The starting design is a 63-residue minibinder: two helices joined by a proline-rich loop. Its target is a YcxB-like C-terminal domain-containing protein from Shewanella.

Target sequence: MNQQYSYTTQYTLDKSHFSECYDESVVVDKTIRAYRKAIIFSIVGIALLLTNINGYASWFIIALGALEALSVYFRKPWWLMRQMMSKAANNEVTLTIDESGITNDSFYVQGTILWQDINSITSTEQGFLIKHAKGTSYLSKRSLDKQATEFVSSKMSETND

Starting design: KLAELLAVAVALFQLSFIRQNYEPPPPGGPSFTEEEIEEMEEIDEELIEEFLELFAELIEEHQ

Structure prediction before any mutation:
């Protein structure tokens, strides 16, 4: 019995999974700081409008300010819509966690993250944020049993050190 | 000066849009590394400074 730990399960990339991924991976800044570009565009656009140098340019900058503010306000709904329109949406993904790493395999999505390539792992309320050379990946705890969760947590301690 | 001001405004808006499209990453899709995100934030700050400087220069020319 030289077989090391291995865990395999399946999950579906549905709206609830994408919503969970967003909620756990994005730090939502609800303060005025999140709107700083919108504020800057608005102030500069209005100030330029008051100078009467060019009304069309002034309104263009004001419009960009409004669009920036809307973009910040509707950030989550917009991201969710884009994910649900993707080819991967509503497809089943086979997740494998073993001593070598984490593998996601589906018809449209394939990838393996080796433990040695992971820079850090952060535990959140509903999952794990896995930071590696190519960016950040999300692993939902809903897909894991207790042993698999403990296994990932042990790797988190080894990696973050 | 005005054309440059508008070009920088568009660049700032485009950078916001690009970052939102790749943050958070889709499962198995492309994402930005922490270094790339910090670089984009630096570019944001540089462009904001340029935008404000161009605006100030434009106002001075027309006084």
């Amino acid at each position: 019995m030289n077989q090391q730990y291995s865990y395999t399960t399946q999950y579906t990339l549905d709206k609830s999974h994408f919503s969970e991924c967003y909620d756990e991976s994005v730090v939502v800044d609800k303060t005025i700081r999140a709107y700083r570009k919108a504020i800057i565009f608005s102030i500069v656009g209005i100030a330029l409008l008051l100078t009467n140098i060019n009304g069309y340019a002034s309104w263009f900058i004001i419009a960009l300010g409004a669009l920036e503010a809307l973009s910040v306000y509707f950030r989550k709904p917009w991201w969710l819509m884009r994910q649900m329109m993707s080819k991967a949406a509503n497809n089943e993904v086979t997740l494998t966690i073993d001593e070598s790493g984490i593998t996601n395999d589906s018809f449209y999505v394939q990838g393996t993250i080796l433990w040695q390539d992971i820079n850090s792992i952060t535990s959140t309320e509903q999952g794990f944020l896995i930071k590696h050379a190519k960016g950040t990946s999300y692993l939902s705890k809903r897909s894991l049993d207790k042993q698999a969760t403990e296994f990932v947590s042990s790797k988190m301690s080894e990696t973050n050190d | 000066k005005l054309a440059e001001l508008l070009a920088v405004a568009v660049a700032l808006f485009q950078l916001s849009f690009i970052r939102q499209n790749y943050e958070p990453p889709p499962p198995g899709g492309p994402s930005f590394t922490e270094e790339e995100i910090e670089e984009m934030e630096e570019i944001d700050e540089e462009l904001i400074e340029e935008f404000l400087e161009l605006f100030a220069e434009l106002i001075e020319e027309h006084q």

The binder's helices lie on a largely hydrophobic helical surface of the target, including Phe41, Val44, Ile61 and Leu64, bordered by charged Arg36, Lys37 and Arg75. The loop reaches past target Tyr22 and Trp79 to the strand carrying Thr136.

All structures and effects on binding described here are computed, not measured. Each variant is compared with the baseline, the best design so far, which is initially the starting design.

## Variant 1

The binder edits are Pro27 to Tyr and Leu58 to Gln. Pro27 rests on target Leu13 and Phe18; Leu58 grazes target Leu48 and Ile53. Predicted binding is essentially unchanged. Tyr27 reaches target Tyr11, Leu13 and Val109 and hydrogen-bonds to Asn104, so a larger ring seems to fit without evident benefit.

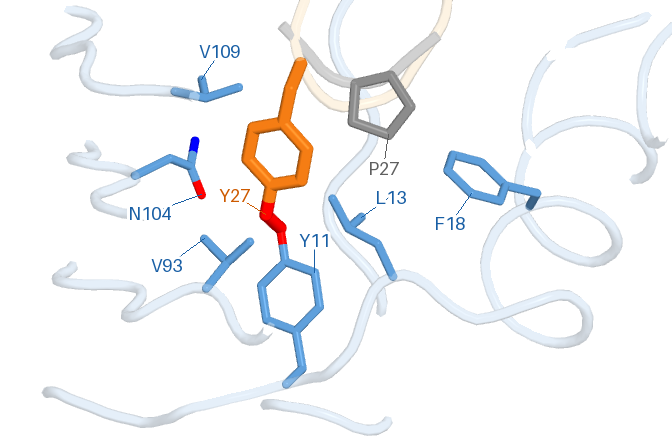
Pro27 to Tyr near target Tyr11, Leu13 and Asn104, with the old side chain gray, the new one orange and target residues blue. The close-ups each come from a single predicted structure, whose polar contacts are dashed; the text goes by what most predictions agree on, which may be fewer bonds.

## Variant 2

Glu23 to Gln alters a salt-bridge partner of target Arg75, and Phe55 to Ala removes a ring covering target Val44, Ala47 and Leu48. The variant ranks level with the baseline. Ala55 keeps only Val44, while Gln23 settles against target Tyr22, Val26 and Trp79, perhaps offsetting the losses.

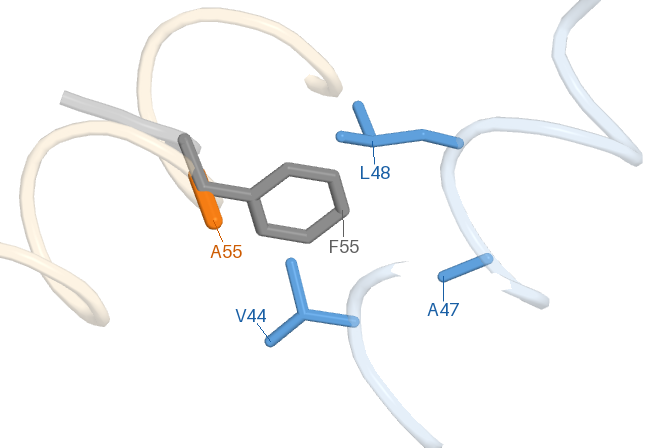
Phe55 to Ala beside target Val44, Ala47 and Leu48.

## Variant 3

Leu5 to Gln comes with Pro24 to Glu. Leu5 touches target Ile61; Pro24 nestles among target Tyr22, Val26 and Trp79. The result is a predicted loss. Gln5 makes only glancing contacts, Glu24 keeps just Trp79, and binder Glu34 loses its salt bridge to target Lys131. Reduced nonpolar packing at either edited site could be responsible.

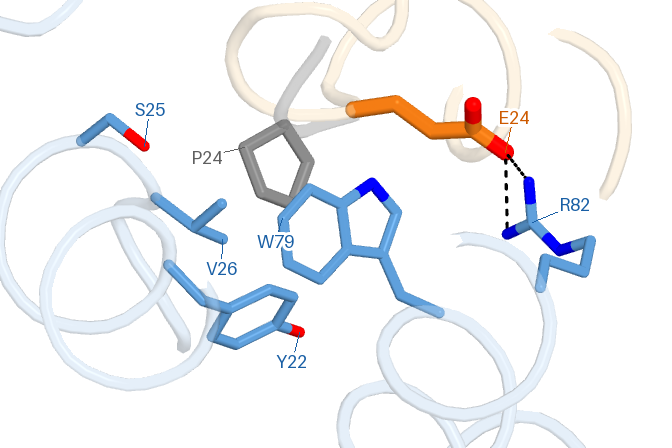
Pro24 to Glu among target Tyr22, Val26 and Trp79.

## Variant 4

Pro24 to Asp changes the same proline beside target Trp79, and Ile59 to Leu changes a contact with target Thr51. The prediction hardly moves. Leu59 only brushes Thr51. Asp24 keeps Trp79 and forms a salt bridge with target Arg75, which may compensate for lost packing.

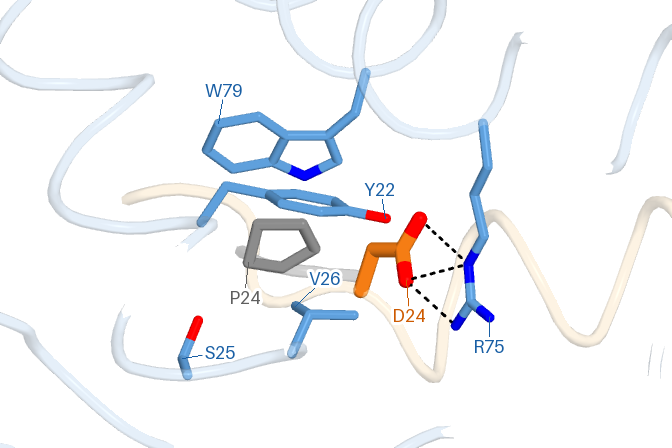
Pro24 to Asp with target Tyr22, Val26, Arg75 and Trp79.

## Variant 5

Leu6 to Ser shrinks a residue lying on target Ala57, Phe60 and Ile61, while Ile59 to Leu recurs beside target Thr51. Predicted binding holds steady. Ser6 retains only Phe60, suggesting that full coverage of this patch is dispensable.

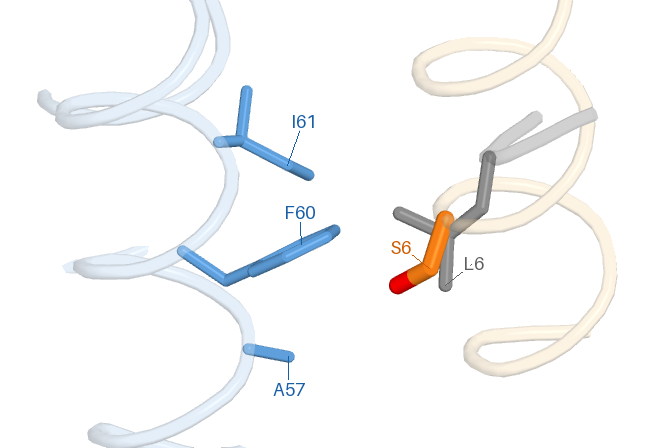
Leu6 to Ser against target Ala57, Phe60 and Ile61.

## Variant 6

The edits are Gln20 to Leu and His62 to Trp. Gln20 hydrogen-bonds to target Ser71 and leans on Arg75; His62 touches target Ile53. This variant ranks lower. Leu20 meets target Arg75 and Trp78, and Trp62 adds a hydrogen bond to the backbone of target Thr51. Leucine cannot replace the bond to Ser71, a plausible cost, though neither edit is tested alone.

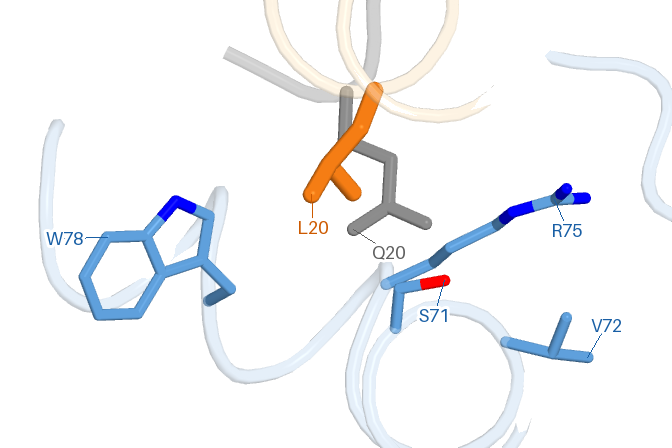
Gln20 to Leu near target Ser71, Arg75 and Trp78.

## Variant 7

Glu39 to Ala affects a residue with no stable target contact; Phe55 to Ala again takes the ring off target Val44, Ala47 and Leu48. The ranking is about the same. Ala55 holds Val44, and binder Ile59 now reaches Leu48, possibly filling in for the ring.

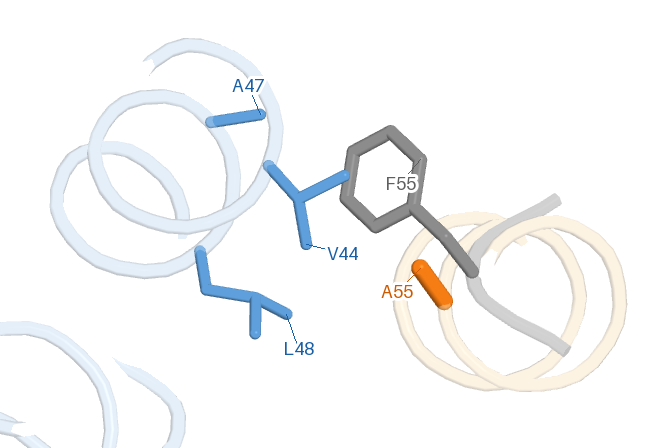
Phe55 to Ala facing target Val44, Ala47 and Leu48.

## Variant 8

Leu5 to Tyr, at target Ile61, accompanies Pro24 to Glu, at target Tyr22, Val26 and Trp79. Predicted binding is far weaker. Tyr5 still touches Ile61, while Glu24 hydrogen-bonds to Trp79 but leaves Tyr22 and Val26. Both Glu24 variants fall behind, perhaps because they give up packing without the salt bridge Asp24 gains. Both also replace Leu5, however, and the contacts do not explain why this loss is larger.

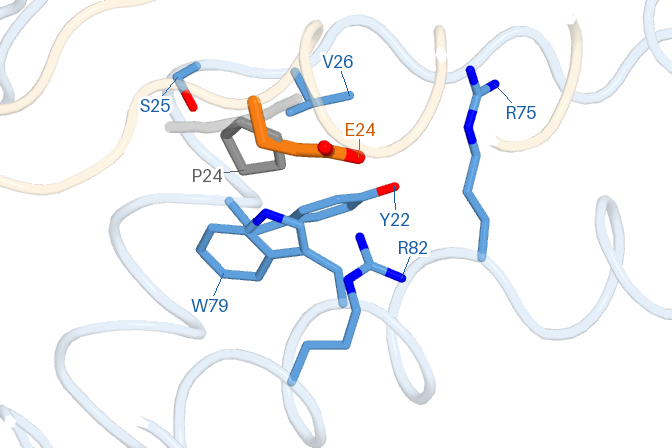
Pro24 to Glu near target Tyr22, Val26, Arg75 and Trp79.

## Variant 9

Phe13 to Met replaces a ring on target Leu64, Leu67 and Glu68, and Phe55 to Leu replaces one on target Val44, Ala47 and Leu48. The pair comes out even in the prediction. Met13 keeps those partners and adds target Phe41; Leu55 gives up only Ala47. Nonaromatic hydrophobic side chains appear sufficient.

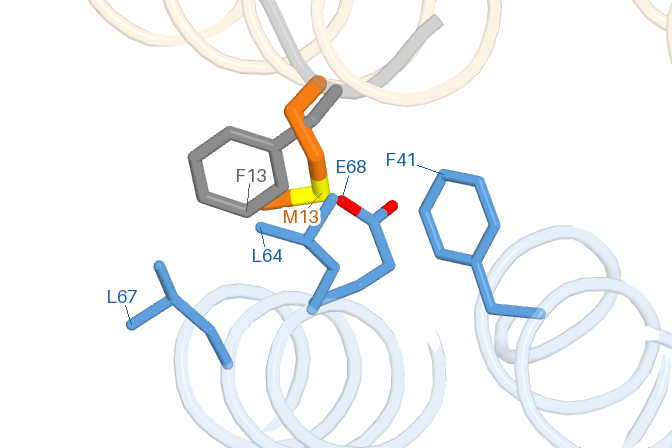
Phe13 to Met among target Phe41, Leu64, Leu67 and Glu68.

## Variant 10

Phe13 to Leu, over target Leu64, Leu67 and Glu68, is paired with Glu34 to Val, at the salt bridge to target Lys131. There is no clear predicted change. The new leucine loses Leu64 and Val34 has no lasting contact, so that bridge looks optional.

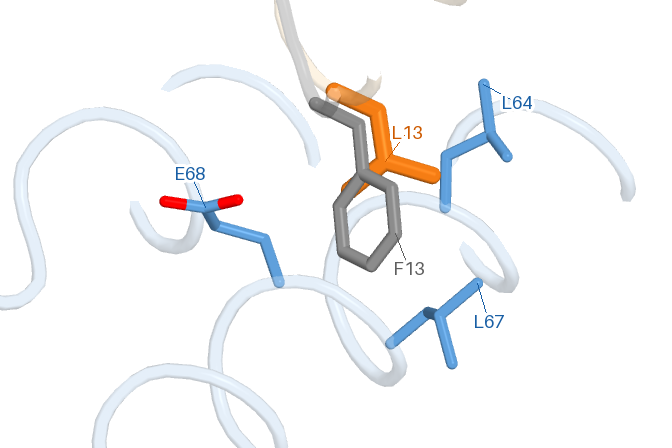
Phe13 to Leu beside target Leu64, Leu67 and Glu68.

## Variant 11

Asn21 to Gln lengthens a residue resting on target Arg82, alongside Phe55 to Ala over target Val44, Ala47 and Leu48. Predicted binding stays similar. Gln21 only skims Arg82 and Ala55 retains Val44. Binder Ile59 and His62 pick up target Leu48 and Thr51, respectively, which may cushion the ring's removal.

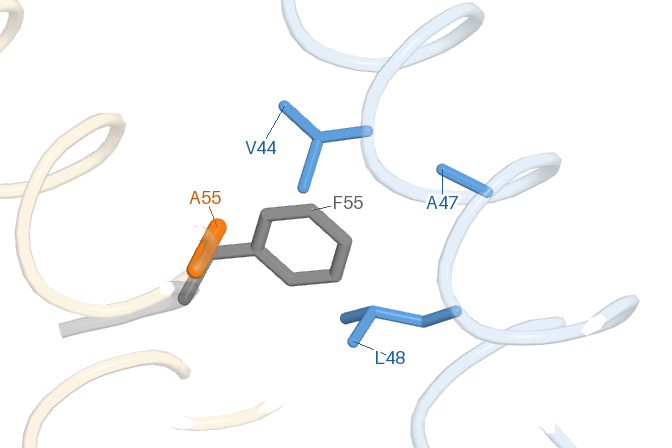
Phe55 to Ala opposite target Val44, Ala47 and Leu48.

## Variant 12

The edits are Ser31 to Asp and Glu45 to Lys. Ser31 hydrogen-bonds to the target backbone at Lys134 and Thr136; Glu45 pairs with target Arg36. The variant ranks alongside the baseline. These polar links all disappear, suggesting they contribute little, perhaps because water competes for them.

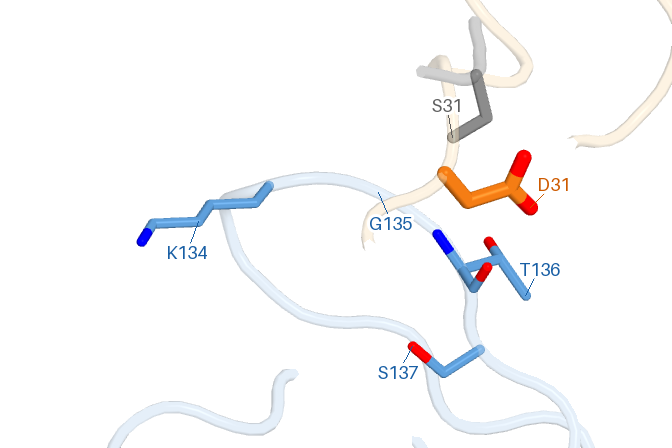
Ser31 to Asp near target Lys134, Gly135 and Thr136.

## Variant 13

Leu6 to Gln changes the contact with target Ala57, Phe60 and Ile61; Ala9 to Val enlarges a residue just reaching target Phe41 and Leu64. The prediction is about level. Gln6 keeps only Ala57, while Val9 fits against Phe41, Ile61 and Leu64, so the effects may cancel.

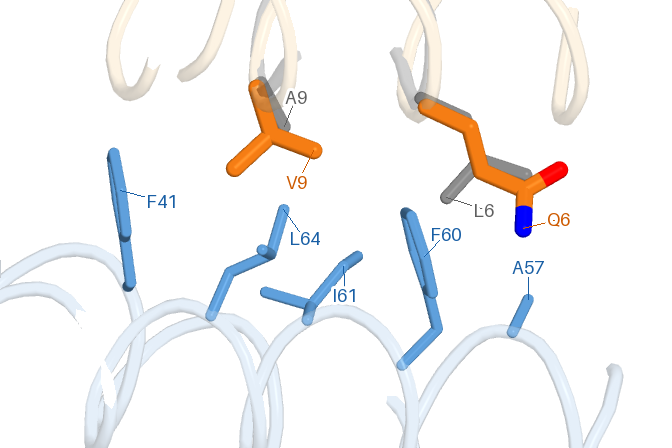
Ala9 to Val and Leu6 to Gln with target Phe41, Ala57, Phe60, Ile61 and Leu64.

## Variant 14

Phe51 to Leu replaces a ring on target Ile40, Phe41 and Val44; Phe55 to Met replaces its neighbor on target Val44, Ala47 and Leu48. Neither gain nor loss is predicted. Both new residues touch Val44 and Leu51 also holds Phe41, apparently preserving enough hydrophobic cover.

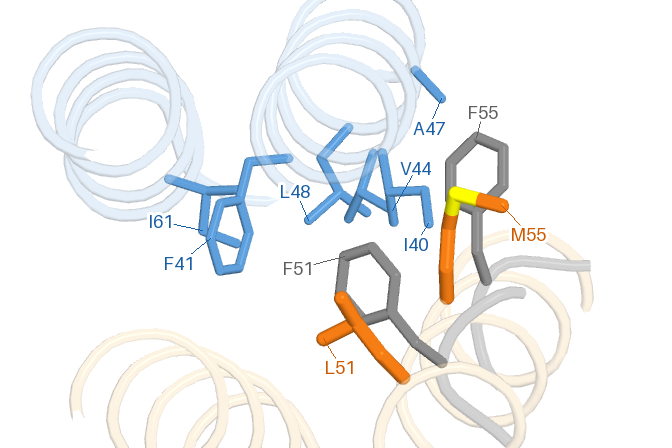
Phe51 to Leu and Phe55 to Met along target Ile40, Phe41, Val44 and Leu48.

## Variant 15

Leu12 to Gln comes with Gly28 to Val. Leu12 lies on target Phe41 and has a backbone hydrogen bond with Lys37; Gly28 grazes target Val109. The variant is predicted to bind worse. Contacts do not explain this: Gln12 keeps both interactions, and Val28 meets target Asn104 and Val109. A polar group against Phe41, or loop strain from replacing glycine, could be the cause.

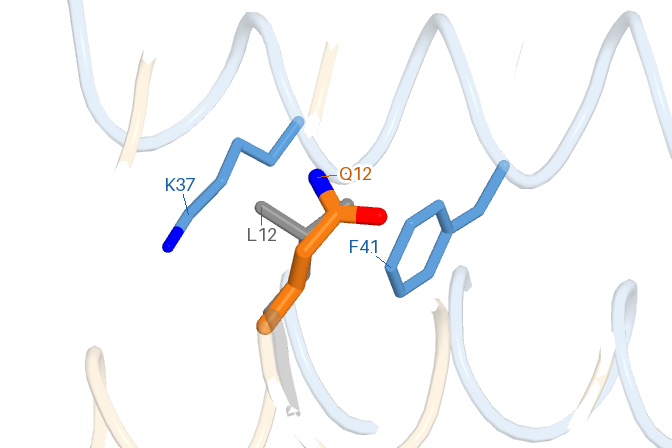
Leu12 to Gln beside target Lys37 and Phe41.

## Variant 16

Phe17 to Tyr modifies a residue with no consistent target contact, and Asp44 to Glu lengthens a salt-bridge partner of target Lys37. This variant comes out ahead in the prediction, and both edits enter the baseline. Glu44 bridges to target Arg36 as well as Lys37, Tyr17 brushes target Arg82, and binder Pro25 gains target Cys21 and Ser137. Glutamate's longer reach is a plausible reason, though the edits are not separated.

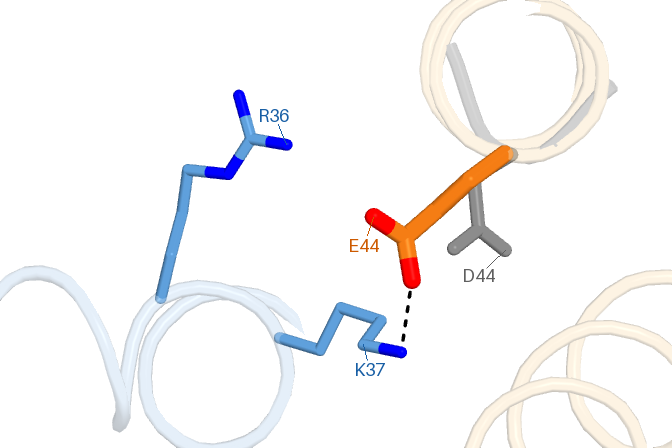
Asp44 to Glu with target Arg36 and Lys37.

## Variant 17

The edits are Thr33 to Asp and Phe51 to Ile. In the new baseline, Thr33 touches target Lys134 and Gly135, and Phe51 spans target Ile40, Phe41, Val44 and Ile61. Predicted binding is weaker, so neither edit is kept. Asp33 loses steady contact and Ile51 retains only Val44. Isoleucine, branched near the backbone, may miss Phe41 where leucine reaches it, but the loop edit could also matter.

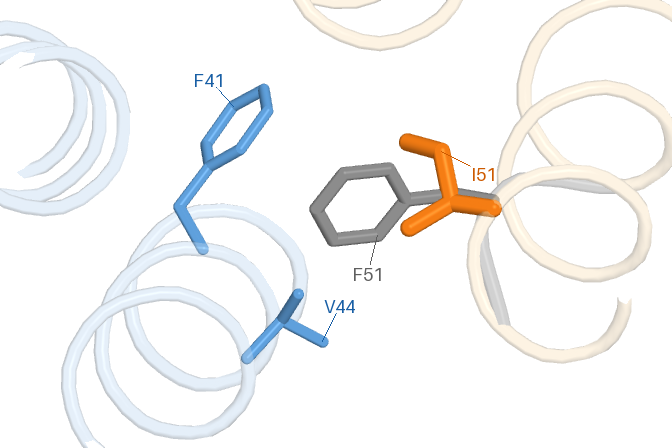
Phe51 to Ile near target Phe41 and Val44, with the old binder overlaid on the new pose.

## Variant 18

Ser16 to Glu changes a hydrogen-bond partner of target Lys37 and Glu68; Pro24 to Ala trims the residue among target Tyr22, Val26 and Trp79. The outcome is a predicted gain, and both edits are kept. Glu16 forms salt bridges with target Lys37 and Arg75, which may outweigh repulsion from nearby Glu68. Ala24 holds Tyr22 and Trp79, seemingly preserving much of proline's packing. Each edit's share is unknown.

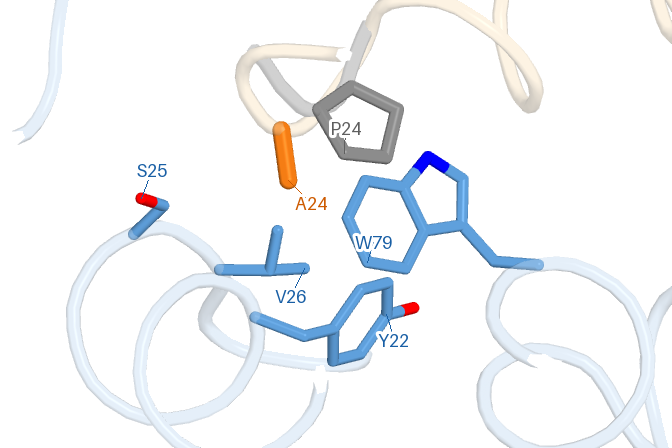
Pro24 to Ala among target Tyr22, Val26 and Trp79.

## The final design

The best design is variant 18, carrying Ser16 to Glu, Phe17 to Tyr, Pro24 to Ala and Asp44 to Glu. It is predicted to bind far better than the start, with a confidently modelled interface.

Final sequence: KLAELLAVAVALFQLEYIRQNYEAPPPGGPSFTEEEIEEMEEIEEELIEEFLELFAELIEEHQ

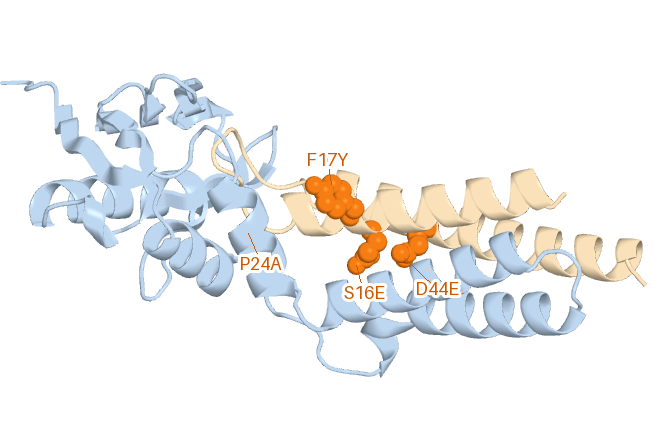
The final complex, with the target pale blue, the binder pale orange and side chains that differ from the start as orange spheres.

The predictions favor glutamates at binder positions 16 and 44, long enough to bridge between target Lys37 and either Arg75 or Arg36. They also favor hydrophobic side chains at binder positions 5, 12, 13 and 51, covering target Phe41, Val44, Ile61 and Leu67. Leucine is tolerated at 13 and 51, while positions 6 and 55 accept much smaller residues. A compact residue at binder position 24 suits target Tyr22 and Trp79, a hydrogen-bonding one at 20 suits target Ser71, and binder Tyr17 rests on target Arg82.

Because the edits come in pairs, the cautions are tentative. The predictions discourage Glu at binder position 24, Gln or Tyr at 5, Gln at 12, Leu at 20 and Ile at 51, and the accompanying Val28, Asp33 and Trp62 remain suspect too.